Tuning a minibinder against a PadR family regulator

The target is a PadR family transcriptional regulator from Bacillales, or possibly one domain of it. Its site spans helices, strands and loops, mixing aromatic side chains with lysines.

Target sequence: MKMKDNWTFQLKKGSFELAILFLLHSEPMYGYEITKRLKETEELSISGGAIYPILNRMYKKGFINFYWGESDKGPPKKYYYINELGLKTLRSRMDTYQKVYKALSSLGGDKIDS

Starting minibinder, 75 residues: GEEEETEEEAEEREARRNAKEFRMLERISKKMIKKSGLKITKASLKKFANELKKAGYFQTDAEVDGFADMVLKLQ

The predicted pose of the binder on its target:
């Protein structure tokens, strides 16, 4: 199989905002730390610089905020954190995700493998 | 190799990106303060960081306050 599965790619791509909201629900994070944490899961792994357009979009949508944190040396670090709208969005999207999965499962009734 | 960036190199690259953003916002706010004939203080930094907020660079008063505090701390 040499073809990239576009459906799997789009599902993964569409999951990054939700994954980031989950990570930031736990604690504020520097952008590099977010990338590192996503790479711990193959299904959610993201290439180096791809996180920043996603973070900027989430910020513009009002799901996350940031603060400048001190660094032992060098410039301030930009830490992202989830806000109230972001938390509502996380809960709503997980609820929708679960409902869609349940609906799809109901169409088949059973496991697909034999 | 450069094609296989280390964790340290990746973190350094992000640090430079954040530095560039911070210095840009700092430069803009100080230029606006100077143009207005004001001295650089917490009050003037917050005033012109609020202009940056209206322009979309910040979204909350906490972000404005944190920026002003950090600019002063690093002077």
């Amino acid at each position: 199989m040499k073809m990239k599965d576009n459906w799997t790619f789009q599902l993964k791509k569409g999951s990054f905002e939700l994954a980031i909201l989950f990570l930031l629900h736990s604690e504020p994070m520097y952008g590099y730390e977010i990338t590192k944490r996503l790479k711990e899961t193959e299904e959610l792994s993201i290439s180096g610089g791809a996180i920043y357009p996603i973070l900027n979009r989430m910020y513009k949508k009002g799901f996350i905020n940031f603060y400048w944190g001190e660094s032992d040396k060098g410039p301030p670090k930009k830490y992202y954190y989830i806000n109230e709208l972001g938390l509502k969005t996380l809960r709503s999207r997980m609820d929708t995700y679960q409902k869609v999965y349940k609906a799809l499962s109901s169409l088949g009734g059973d496991k697909i493998d034999s | 190799g450069e094609e296989e960036e280390t964790e340290e190199e990746a973190e350094e690259r992000e640090a430079r990106r954040n530095a560039k953003e911070f210095r840009m916002l700092e430069r803009i706010s100080k230029k606006m303060i100077k143009k207005s004939g004001l001295k650089i203080t917490k009050a003037s930094l917050k005033k012109f960081a609020n202009e940056l907020k209206k322009a979309g660079y910040f979204q909350t008063d906490a972000e404005v306050d944190g920026f002003a505090d950090m600019v002063l701390k690093l002077q």

All structures and outcomes here are computed rather than measured, with each substitution judged from a predicted model of the interface. Each candidate is made from and compared with the reference, the best design so far, initially the starting one. Residues belong to the binder unless marked as the target's.

Problem 1. In helix 1, E7 rests on target Y32, while E21 touches target W68 and forms a salt bridge with target K78. What does E7Y + E21N do?

Solution. It is predicted to bind far worse. Y7 reaches target Y32, T35 and K39, but N21 holds no steady contact, and F58 leaves target F66. The lost salt bridge may contribute.

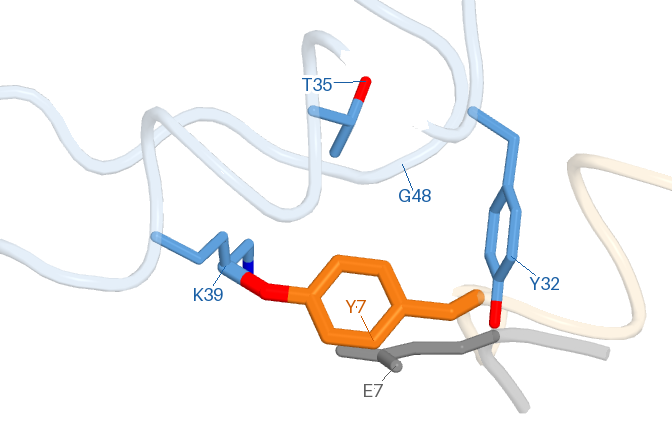
E7Y near target Y32, T35 and K39, with the old binder laid onto the new pose, the old side chain gray, the new orange and target residues blue. Throughout, dashed lines are the polar contacts of just the one model drawn; the text counts only contacts that most of the models share.

Problem 2. E11 touches target Y32, A19 meets target P75, L25 grazes target W68, and K73 in helix 3 pairs with target E70. How does E11V + A19S + L25Q + K73A fare?

Solution. The set is computed to be highly unfavorable, with no reliable placement of the binder. Alanine cannot keep the charge pair, though no single substitution can be blamed.

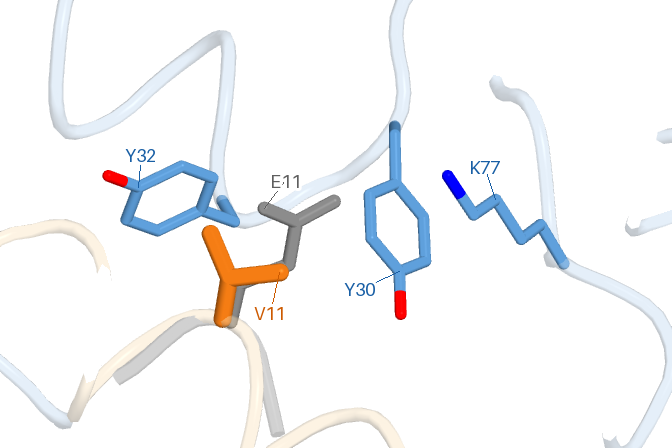
E11V laid onto the earlier pose, near target Y30, Y32 and K77.

Problem 3. E63 in helix 3 hydrogen-bonds to target Y59 and N65 and lies against target F66. What follows from E63Q?

Solution. It is expected to reduce affinity. Q63 stays against target F66 and bonds to its backbone, but loses both original hydrogen bonds. A carboxylate, with two accepting oxygens, probably suits those partners better.

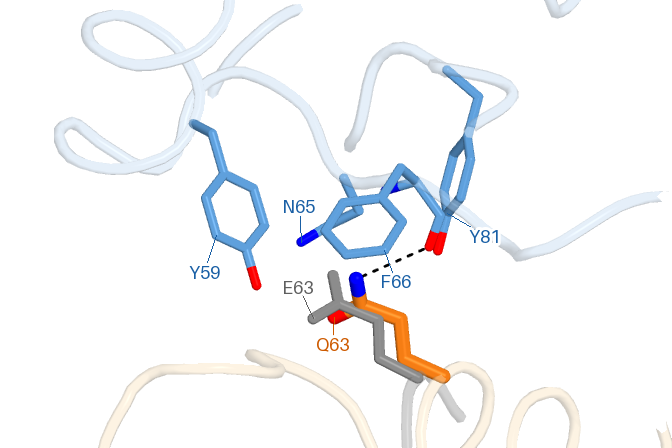
E63Q with target Y59, N65 and F66.

Problem 4. The A15 backbone bonds to target Y30, A19 meets target P75, loop residue Q59 bonds to target Y59, and M70 nestles among target W68, G69, E70 and P76. What about A15I + A19P + Q59F + M70L?

Solution. This candidate is predicted to be severely damaging, and its position is uncertain. Proline may disrupt helix 1, although any of the four could contribute.

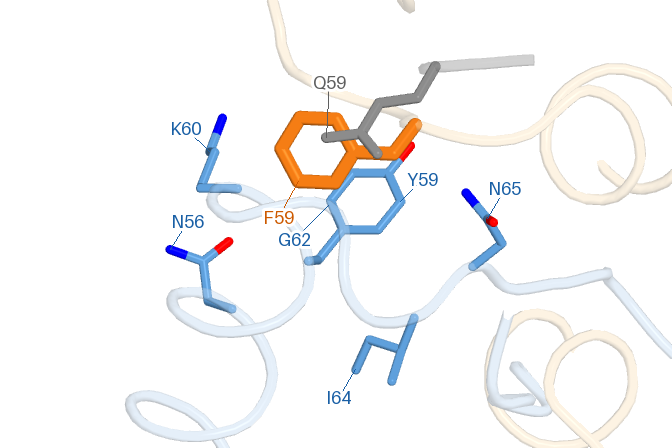
Q59F laid onto the earlier pose, near target Y59, K60 and N65.

Problem 5. E21 contacts target W68 and K78. What does E21V do alone?

Solution. The candidate is predicted to bind worse. V21 keeps neither contact, suggesting that glutamate's reach and charge matter here.

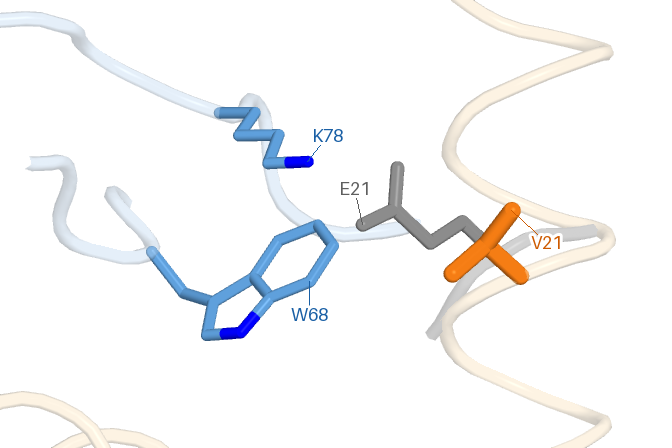
E21V with target W68 and K78.

Problem 6. E14 bonds to target Y52 and the backbone of target G31 and Y32. E7 touches target Y32, F58 touches target F66, and A10 has no steady partner. How does E7P + A10E + E14R + F58E compare?

Solution. Affinity is expected to fall sharply, and no dependable complex emerges. Arginine probably cannot replace E14 as a hydrogen-bond acceptor, one of several possible causes.

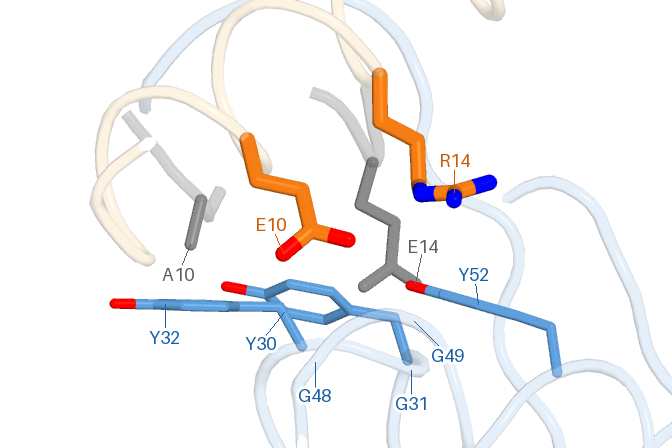
E14R and A10E with target Y30, G31, Y32 and Y52.

Problem 7. R23 and E26 in helix 1 make no lasting target contact. What does R23N + E26S do?

Solution. The pair is computed to be favorable and joins the reference. Neither new residue engages the target, so contacts do not explain the gain.

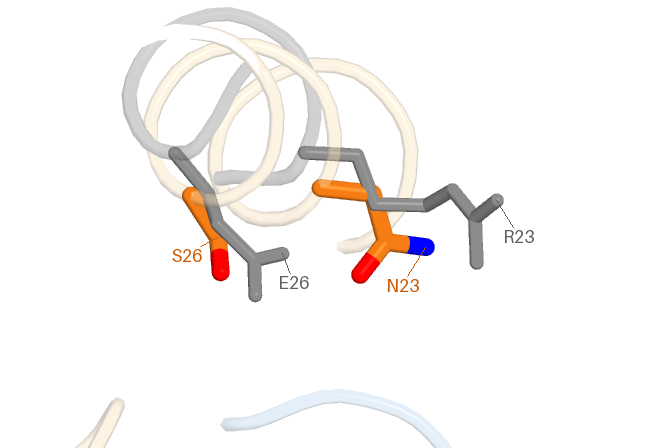
R23N and E26S, with no target residue close enough to draw.

Problem 8. E14 lies among target Y30, G31, Y32 and Y52. In the loops, Q59 bonds to target Y59, T60 grazes target N65, and E4 has no steady partner. What follows from E4Y + E14R + Q59A + T60L?

Solution. Far worse binding is predicted, without a trustworthy pose. The recurrence of E14R makes charge reversal a suspect, but does not isolate it.

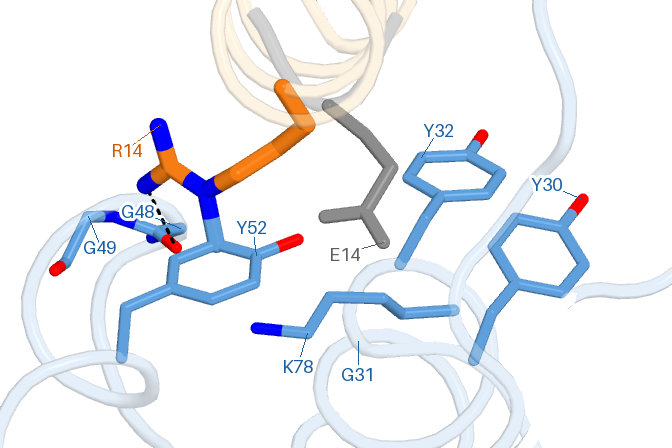
E14R with target Y30, G31, Y32 and Y52.

Problem 9. T60 only brushes target N65. How does T60Q fare?

Solution. It is computed to be unfavorable. Q60 packs against target N65 and hydrogen-bonds to it, so the contacts leave the loss unexplained. An added bond need not be a net gain.

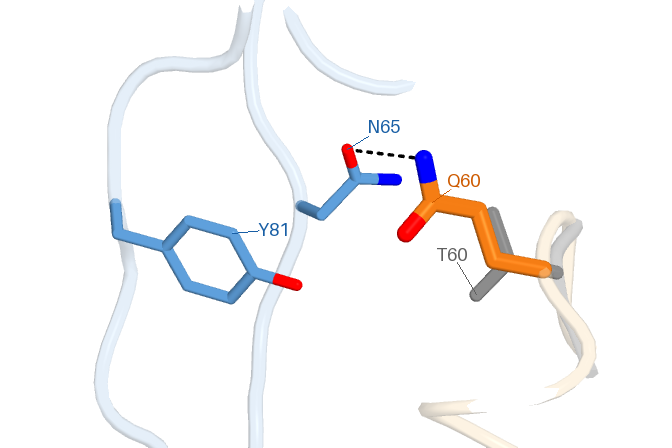
T60Q with target N65 and Y81.

Problem 10. G66 in helix 3 has no steady target contact. What does G66N do?

Solution. It is expected to enhance affinity and is carried forward. N66 lies against target Y67 and W68 and bonds to the latter's backbone, although F67 loses that tryptophan. The amide probably helps by fastening onto the strand's edge.

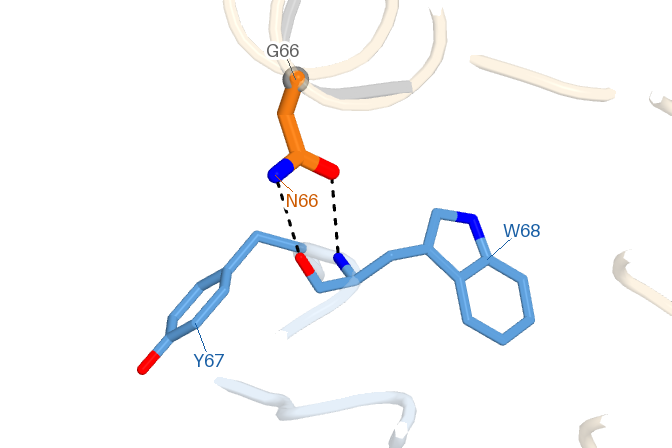
G66N with target Y67 and W68.

Problem 11. E4, in the opening loop, lacks a target partner. What about E4N?

Solution. It is predicted to be tolerated, with no clear change, and the reference stays. N4 is likewise unengaged, which may explain the indifference.

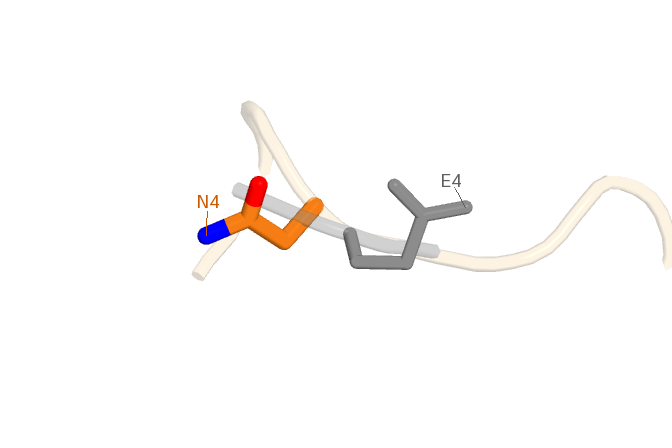
E4N, with no target residue close enough to draw.

Problem 12. Neighboring E5 also lacks a target partner. How does E5L compare?

Solution. The substitution is computed to be neutral and is not kept. Leucine apparently finds no target surface to cover.

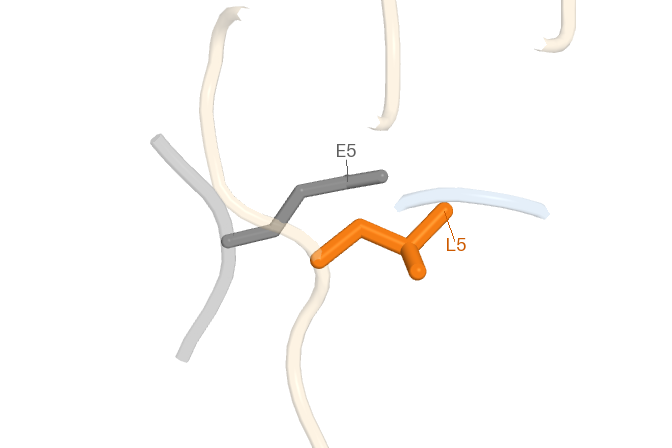
E5L, with no target residue within drawing range.

Problem 13. R17 touches target Y52, F22 rests on target W68 and P76, Y57 grazes target Y59 and F66, and K73 pairs with target E70. What does R17Q + F22L + Y57L + K73R do?

Solution. It is predicted to bind much worse. Q17 loses target Y52 and N18 shifts from target W68 to target K78, while the other substituted positions keep their partners. Shorter reach at 17 or the missing ring at 22 may contribute.

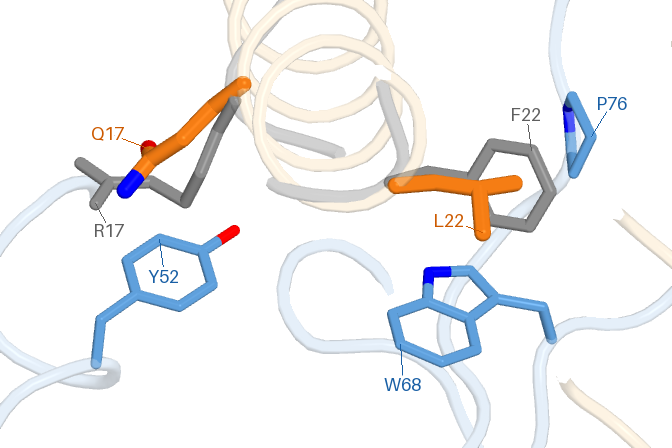
F22L and R17Q with target Y52, W68 and P76.

Problem 14. E7 touches target Y32 and pairs with target K36, F22 meets target W68 and P76, and N66 holds target Y67 and W68. E2 is unengaged. How does E2D + E7W + F22Y + N66L fare?

Solution. The combination is expected to reduce affinity greatly. W7 lies on target Y32, K36 and K39 without the salt bridge, Y22 keeps its partners, and L66 disengages. E11 also loses its bonds to target Y30 and K77, so lost polar interactions are a plausible cause.

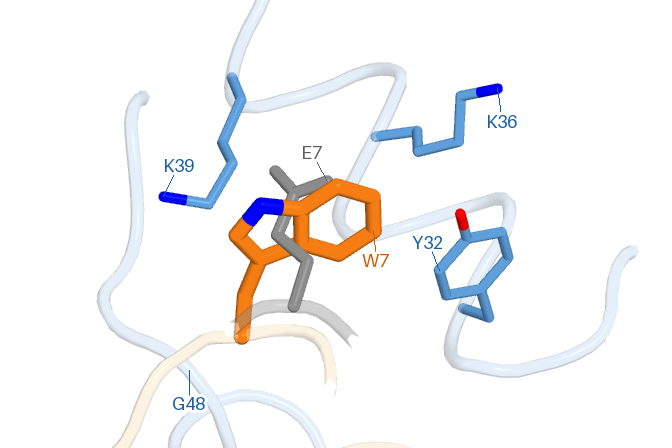
E7W near target Y32, K36 and K39, with the old binder laid onto the new pose.

Problem 15. A15 now grazes target P75 and T60 brushes target N65, while K46 and A55 in helix 2 have no steady partners. What follows from A15L + K46V + A55K + T60I?

Solution. The set is predicted to be advantageous, and all four enter the reference. L15 packs against target K77, I60 against target N65, and F67 regains target W68, though E11 loses its salt bridge. Added nonpolar contact may be responsible, but the credit cannot be divided.

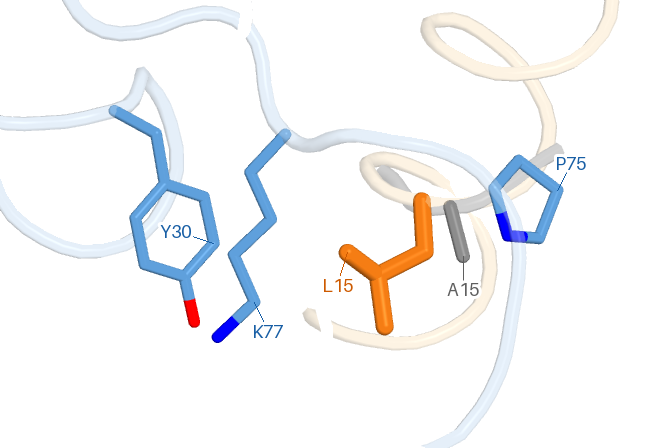
A15L with target Y30, P75 and K77.

Problem 16. A19 sits against target P75, and I60 against target N65. What does A19I + I60F do?

Solution. It is computed to be strongly unfavorable. Both positions keep their partners, but E63 loses a bond to the backbone of target F66. Extra bulk at either site may shift the fit.

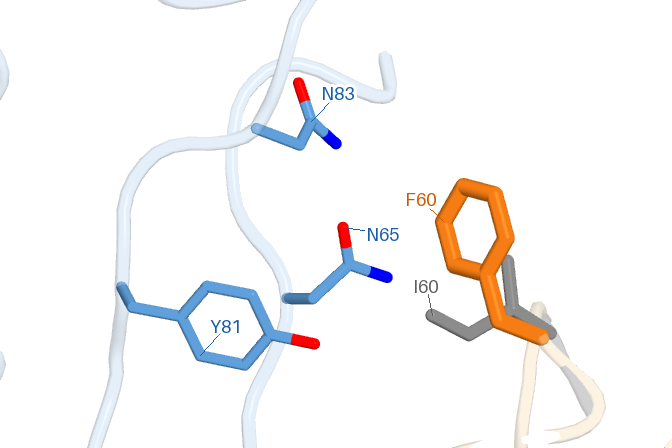
I60F with target N65, Y81 and N83.

Problem 17. Loop residue F58 leans on target F66. How does F58Y compare?

Solution. Worse binding is predicted. Y58 keeps that contact, while N18 loses target W68. The hydroxyl may disturb nearby packing, though the contacts show no direct cause.

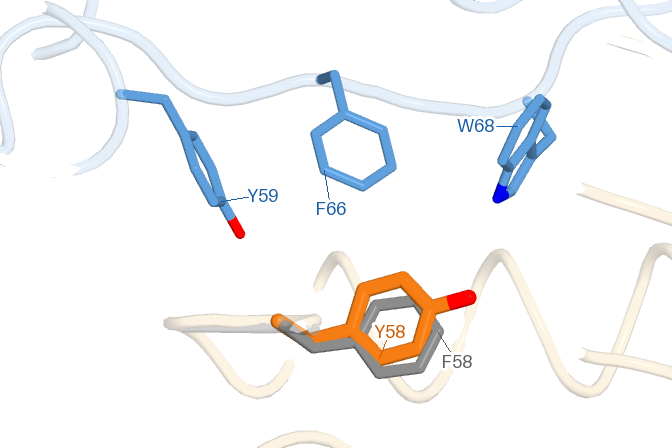
F58Y with target Y59, F66 and W68.

The best design is candidate 15, carrying A15L + R23N + E26S + K46V + A55K + T60I + G66N. It is predicted to bind far better than the start, with a confidently modelled interface.

Final sequence: GEEEETEEEAEERELRRNAKEFNMLSRISKKMIKKSGLKITKASLVKFANELKKKGYFQIDAEVDNFADMVLKLQ

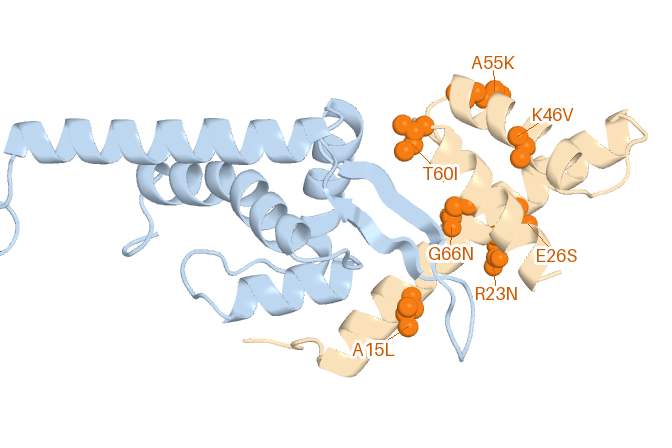
The final complex, with the target pale blue, the binder pale orange and side chains that differ from the start as orange spheres.

Against this target, the predictions favor nonpolar packing bordered by well-placed polar groups. F22, F67, M70 and L74 cover the patch formed by target W68 and P76, and F58 meets target F66. Glutamates suit position 14 by target G31 and Y52, position 21 by target K78, and position 63 by target Y59 and N65. Asparagine at 66 reaches the strand backbone, while E11, R17, N18, Q59 and K73 complete the rim. Aliphatic side chains at 15 and 60 and a small one at 19 appear suitable, though that evidence comes from combined substitutions.

The predictions disfavor valine at 21, glutamine at 60 or 63, and tyrosine at 58. Less directly, they argue against reversing the charge at 14, placing large aromatics at 7 or 60, and replacing the phenylalanine at 22.